# Side-chain swaps in a minibinder against bacterial ribosomal protein uL18

Target, large ribosomal subunit protein uL18: MALTKEERRLRIKRRIRKIVSGTAERPRLSVFRSNAQISVQLIDDEAGKTLLSVSSLSKEIAEKKGTKTEQAALVGAAVAEKAKAAGIEVVVFDRNGYLYHGRVKALADAARNGGLNF

Starting binder, 68 residues: SLEDMFMSERELEQMFIDLMREAHAILARRYPVGSPRFEAKFNAARNYLQDQIALIRREKAEARARAQ

Backbone model:
């Protein structure tokens, strides 16, 4: 059923209030891991949008030597920095079925140390 | 009718003014104006609203073309 213009305006208003409200919009911090790389996305599930992403393929991280676990920590630190710049402090951690150890744990620990709350 | 389904240009402009004023007021209570958090959230709200207005304009134009 098509929305009336009043219903559409109200839906737009509600979404804007969520964006600017001081109540926690808790984006999902979703981890993806391959054999060689690790990445993370902050996802707004209500909007179906990725707010931020960080990958170990980024120039800043790829140029640094280190184990895969050390690279995962760099990814976690970088996403925390970007999230804070975007005004995001509280997230829901989604390990995507990966076990909470190794590279996934290193990413999560670094994100917490960078100021993300989950 | 088309007038019942779609906001006029005046209504879109007034909605933008009203909602951005409200967004500013909400953010100013919590963050210093001009701070990185203020700016990030204000810009996200503005971008969303601009995208919705563009979508409404496109849908209205498509509906008018179909009615011709």
């Amino acid at each position: 059923m098509a929305l009336t213009k009043e219903e559409r305006r109200l839906r737009i208003k509600r979404r804007i209030r969520k964006i600017v409200s001081g109540t926690a919009e808790r984006p999902r911090l979703s981890v993806f891991r391959s054999n060689a790389q690790i990445s993370v996305q902050l996802i707004d599930d209500e909007a179906g949008k990725t707010l931020l992403s960080v990958s170990s393929l980024s120039k800043e991280i790829a140029e640094k030597k280190g184990t895969k676990t050390e690279q995962a920590a760099l990814v976690g630190a970088a996403v925390a920095e970007k999230a804070k710049a975007a005004g995001i402090e509280v997230v829901v951690f989604d390990r995507n079925g990966y076990l909470y150890h190794g590279r996934v744990k290193a990413l999560a620990d670094a994100a917490r140390n960078g100021g993300l709350n989950f | 009718s088309l007038e019942d389904m779609f906001m006029s240009e005046r209504e879109l402009e007034q909605m933008f003014i009203d909602l951005m004023r409200e967004a500013h007021a909400i953010l100013a209570r919590r963050y210093p104006v001009g701070s990185p958090r203020f700016e990030a959230k204000f810009n996200a709200a503005r971008n969303y609203l601009q995208d919705q207005i563009a979508l409404i304009r496109r849908e209205k134009a498509e509906a008018r073309a179909r009615a011709q």

The starting site centred on a target helix with basic residues (K5, R8, R9, K13, R17) around a hydrophobic strip (I12, I16, I19, V20). The binder covered the strip with two helices, using M15, L19, L27 and Y48 among others, while its E11, D18, E22 and E59 formed salt bridges.

All structures and binding changes here were computed rather than measured. Each variant was built on, and compared with, the best design so far, called the incumbent.

## Variant 1: E39T + K41Y

This pair was predicted to boost binding greatly and became the incumbent. Binder K41 had only grazed target I19 and V20. Y41 lay against target V20, G22, R28, D45 and V92 and hydrogen-bonded to D45. The pose shifted, adding a salt bridge from binder E22 to target K13, a hydrogen bond from binder R30 to the target's V20 backbone, and contact between binder P36 and target N96.

Position 39 made no lasting contact either way, so tyrosine's broad ring and polar tip were the likelier cause, though neither swap was tested alone.

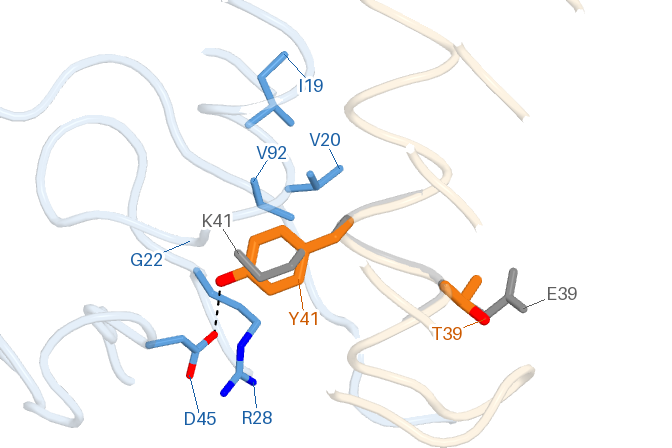
K41Y and E39T near target V20, R28, D45 and V92, with old side chains gray, new ones orange and target residues blue. Only one of the repeated predictions is pictured each time, with dashes for its possible hydrogen bonds; the text goes by what most predictions agree on, which may be fewer bonds.

## Variant 2: M15K + L27Y + P36Y + E59Y

Predicted binding diminished sharply, and the binder could not be placed reliably. In the incumbent, M15 had rested on target R9 and I12, and E59 had paired with target R8. Adding a positive charge and removing a negative one plausibly suited this basic helix poorly.

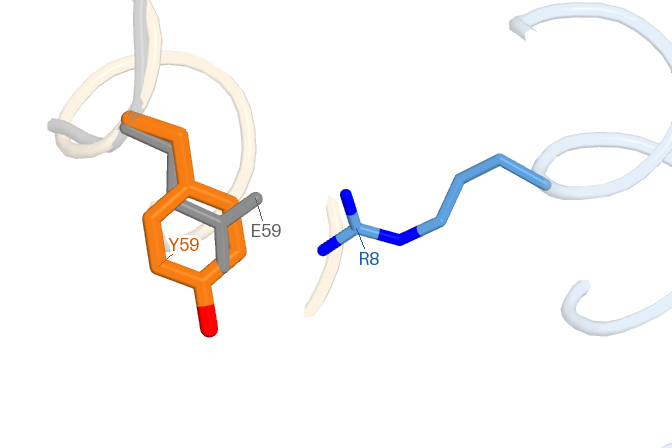
E59Y beside target R8, overlaid on the incumbent's pose.

## Variant 3: L19D + Y48V

These swaps were predicted to diminish binding. Binder D19 gained a salt bridge to target R9 but gave up leucine's packing against K13 and I16. Binder V48 still met target R15, I16 and I19 but no longer reached I12. The new charge pair apparently could not make up for thinner coverage of the strip.

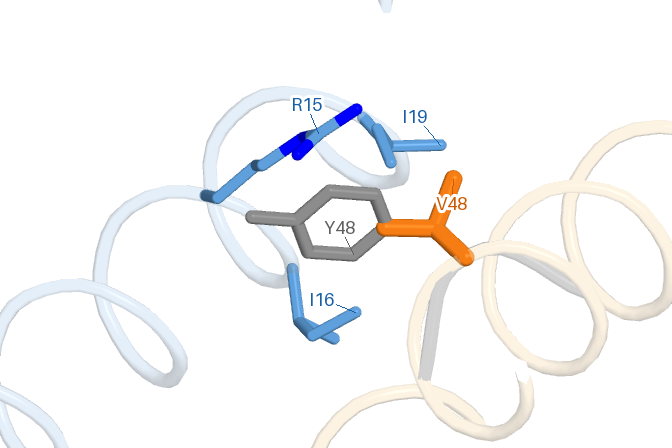
Y48V with target R15, I16 and I19.

## Variant 4: M5N + M7F + E22D + R37L

Modelled binding diminished with this set. The shorter binder D22 lost glutamate's salt bridges to target K13 and R17. Binder L37 touched target V92 but forfeited arginine's bridge to D45, and binder F7 kept target K5 while losing R9. The missing charge pairs offered a likely explanation.

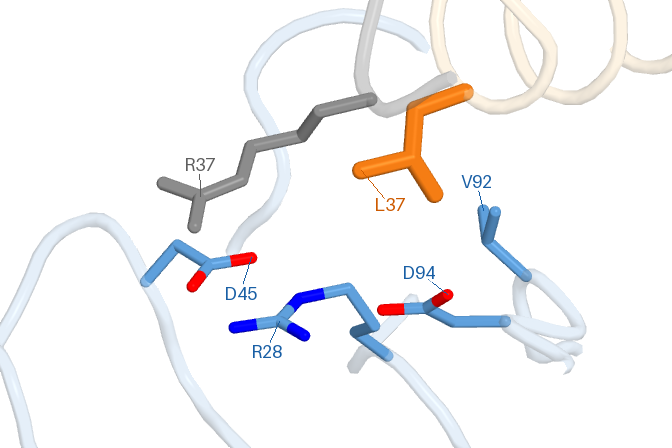
R37L among target R28, D45, V92 and D94.

## Variant 5: D4I + L19K

The pair was predicted to diminish binding severely, leaving no trustworthy pose. Binder D4 had hardly met the target, whereas L19 had sat against target K13 and I16. A lysine there would probably crowd like charges together and spoil a hydrophobic contact.

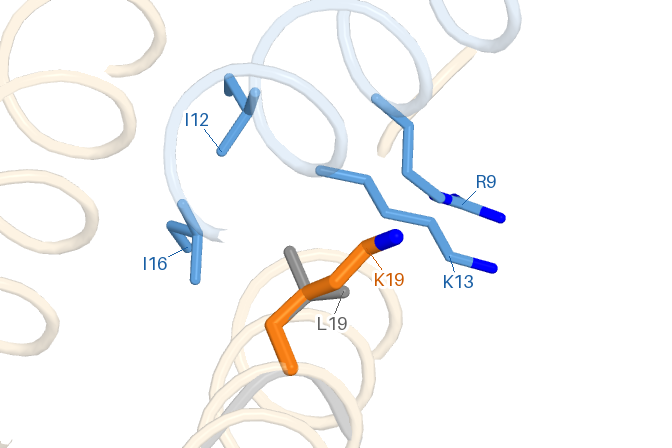
L19K overlaid on the incumbent's pose near target R9, I12, K13 and I16.

## Variant 6: R30Y + R37H

Here computed binding diminished. Binder R30 had hydrogen-bonded to the backbone of target V20 and S21, while Y30 lay on target R28, V92 and D94. Binder H37 traded the bridge to target D45 for a backbone hydrogen bond to F118. The new contacts seemed worth less than those of the long, flexible arginines.

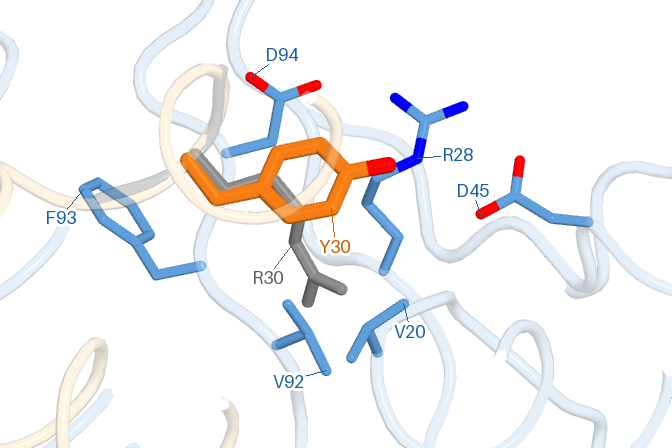
R30Y with target V20, R28, V92 and D94.

## Variant 7: L19Q + E22D + R30Y + P36Y

This combination was predicted to diminish binding. Binder Q19 kept leucine's neighbours, target K13 and I16, but binder D22 and Y36 had no stable partners. Binder Y30 again exchanged backbone hydrogen bonds for packing on the target's strands. Lost polar anchors may have mattered, but no swap could be singled out.

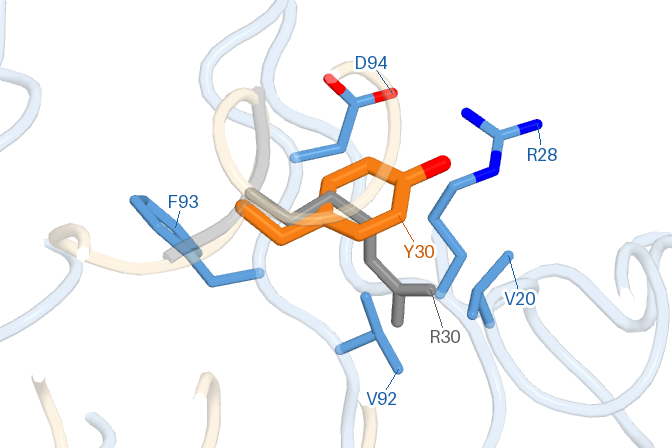
R30Y with target V20, R28, V92, F93 and D94.

## Variant 8: M5L + M7F + R30K + Y41H

Together these diminished predicted binding. Binder H41 hydrogen-bonded to the backbone of target I19 but lacked tyrosine's broad packing and its bond to D45. Binder K30 held the backbone of target S21 and released V20. Both changes plausibly loosened this end of the interface.

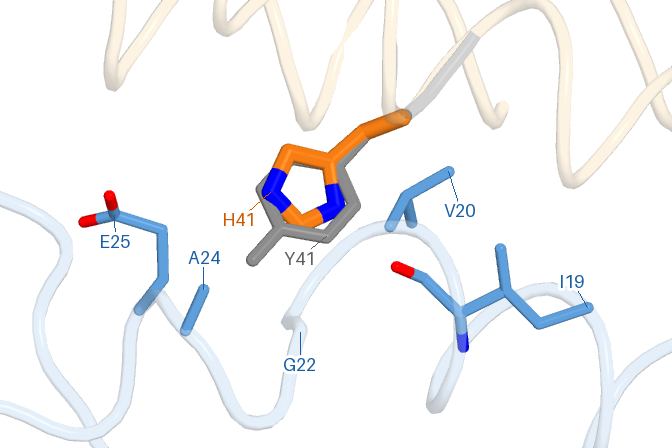
Y41H near target I19, V20 and G22.

## Variant 9: M5N + R37L

Binding was predicted to diminish with this subset of variant 4. Binder position 5 stayed marginal, while L37 touched target D45 without being able to pair with its charge. That suggested binder R37 was useful despite lying near the target's positive R28.

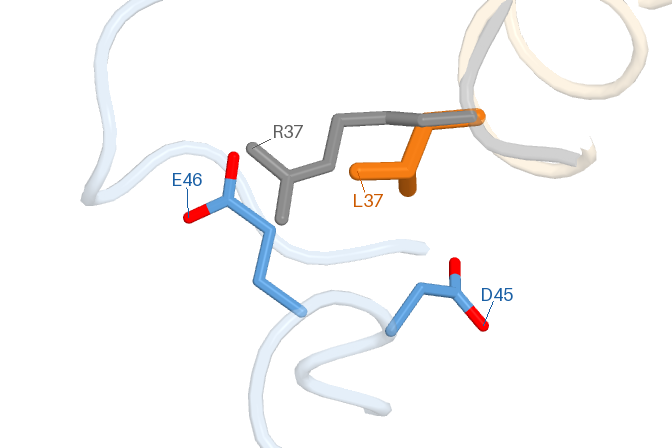
R37L beside target D45 and E46.

## Variant 10: M5L + F6L + M7F + L49A

A large boost in predicted binding made this the incumbent, with E39T + K41Y retained. The binder's N-terminal loop engaged more closely: L5 settled on target A2, L6 made a backbone hydrogen bond to target K5, and F7 lay against target K5 and R8, where methionine had met K5 and R9. Binder A49 largely let go of target I16, while binder L19 gained target I12.

Hydrophobic side chains can pack along the carbon stems of lysine and arginine, which may explain the loop's fit. However, M5L + M7F had also appeared in variant 8, so the credit belonged to the whole set.

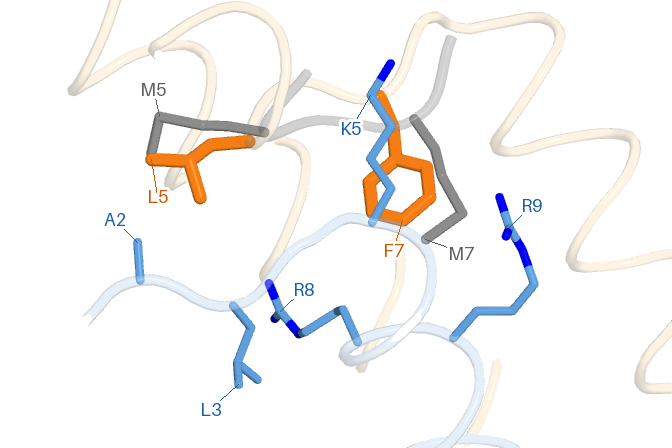
M7F and M5L with target A2, L3, K5, R8 and R9.

## Variant 11: E11Q + L27R

These swaps were predicted to diminish binding greatly. Binder Q11 reduced the salt bridge with target K5 to a hydrogen bond. Binder R27 abandoned leucine's contact with target V20, and binder L19 came off target I16. Weaker charge pairing and a less covered strip probably both contributed.

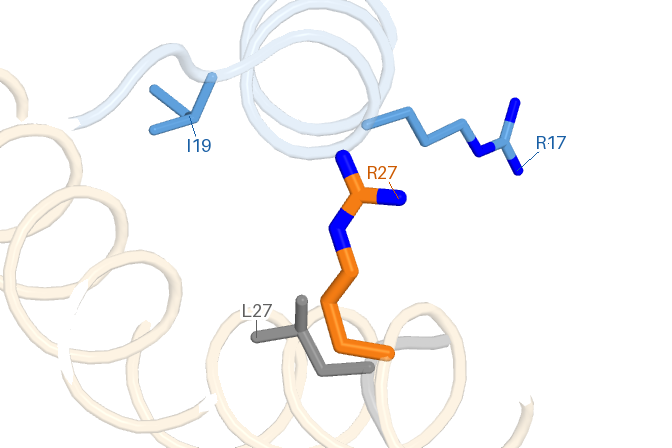
L27R near target R17 and I19.

## Variant 12: E22I + A45Q

Computed binding diminished steeply, and no dependable complex emerged. Isoleucine could not reproduce binder E22's bridge to target R17. Binder A45 had sat just off target I16, I19 and V20, where a larger polar residue may not have fitted.

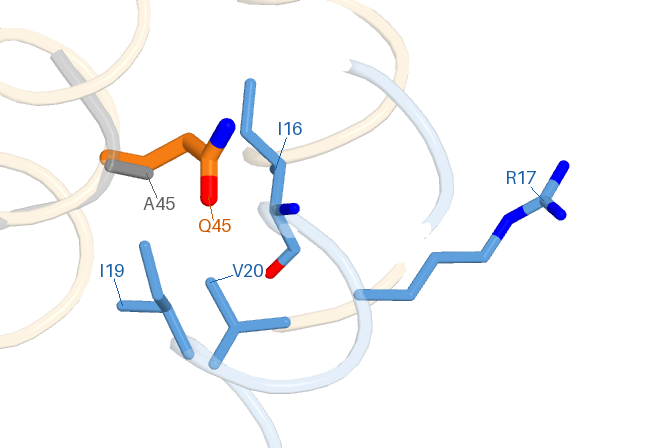
A45Q overlaid on the incumbent's pose by target I16, R17, I19 and V20.

## Variant 13: F7Y + E11D + E22D + L55F

This set was predicted to diminish binding heavily. Binder D11 and D22 kept their bridges to target K5 and R17, Y7 stayed on target K5 and R8, and F55 found target F32 and N96. Those contacts did not explain the result. A shifted pose might have, since binder M15 left target I12 and binder R30 lost its bond to target V20.

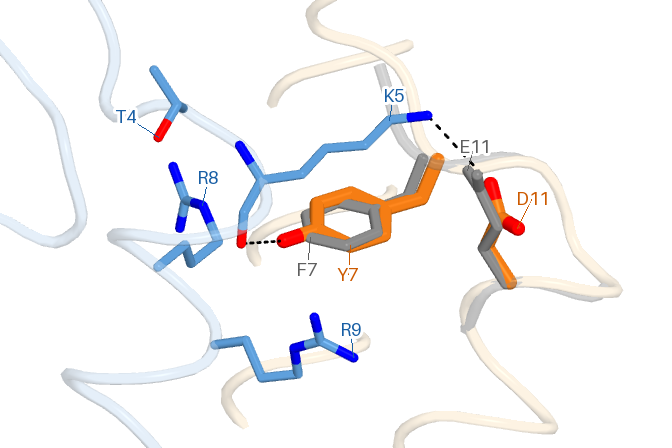
F7Y and E11D with target T4, K5, R8 and R9.

## Variant 14: D4W + L6D + A45L + L55Q

Modelled binding diminished drastically, with the binder's placement uncertain. Of the replaced residues, only L6 had made a firm contact, its backbone bond to target K5. As in variant 12, enlarging binder A45 may have crowded the strip, though the loop changes could also have been responsible.

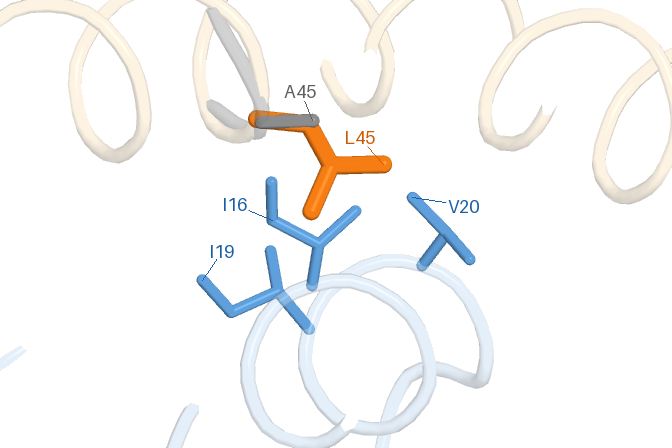
A45L overlaid on the incumbent's pose by target I16, I19 and V20.

## Variant 15: E9K + R30K + R37L + A49L

The prediction was for greatly diminished binding. Restoring binder L49 recovered packing on target I16, but K30 lost the backbone bonds to target V20 and S21, and L37 lost the bridge to target D45. Binder K9 stayed off the interface. Removing the arginines again looked costly.

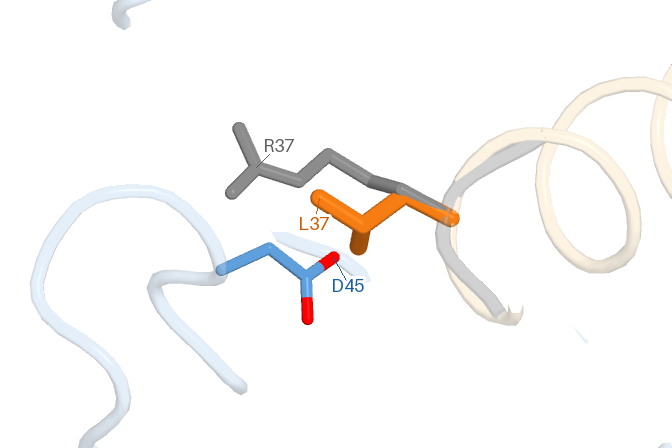
R37L beside target D45.

## Variant 16: E3D + F7H + A23L + Y48R

These swaps were predicted to diminish binding sharply and gave no reliable pose. Binder Y48 had spanned target I12, R15, I16 and I19, so arginine would put positive charge on a hydrophobic patch beside another arginine. That was a plausible cause, though not an isolated one.

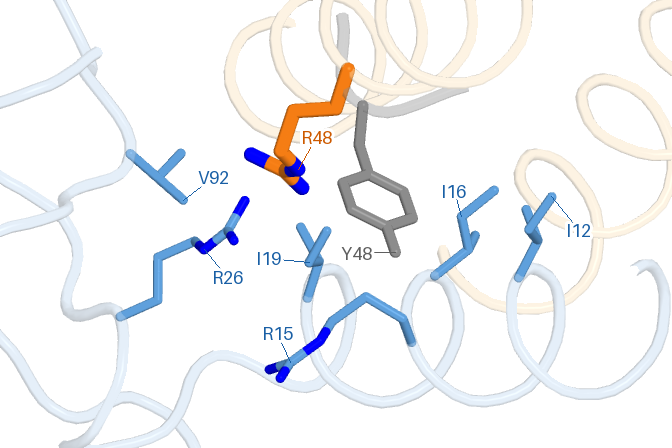
Y48R overlaid on the incumbent's pose near target I12, R15, I16 and I19.

## The resulting design and what uL18 favored

The best design was variant 10, carrying M5L + F6L + M7F + E39T + K41Y + L49A, with predicted binding far above the start.

Its sequence: SLEDLLFSERELEQMFIDLMREAHAILARRYPVGSPRFTAYFNAARNYAQDQIALIRREKAEARARAQ

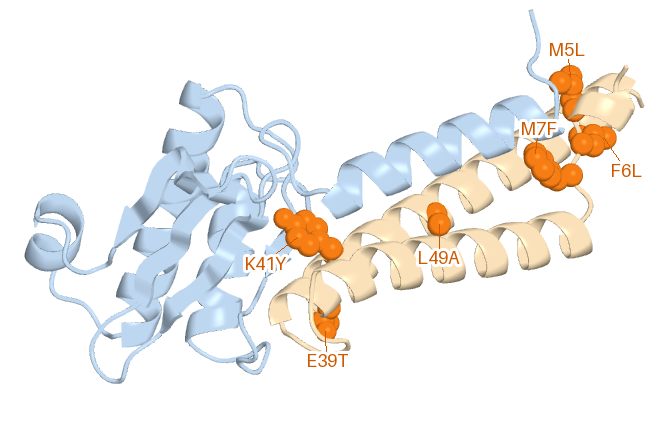
The whole final complex, with the target pale blue, the binder pale orange and side chains changed from the start as orange spheres.

The predictions favored hydrophobic binder residues at 15, 19, 26 and 27, plus Y48, over the target's I12 to V20 strip. Around them, binder glutamates 11, 22 and 59 paired with target K5, R17 and R8. At one end, the binder's L5, L6 and F7 held the target's N-terminal region. At the other, binder Y41 and R37 engaged target D45, and binder R30 bonded to the backbone of target V20 and S21.

The predictions disfavored charges at binder positions 15, 19, 27 and 48, shortening or neutralizing E22, replacing R30, R37 or Y41, and enlarging A45. Because every variant combined swaps, these preferences for individual positions remained inferences.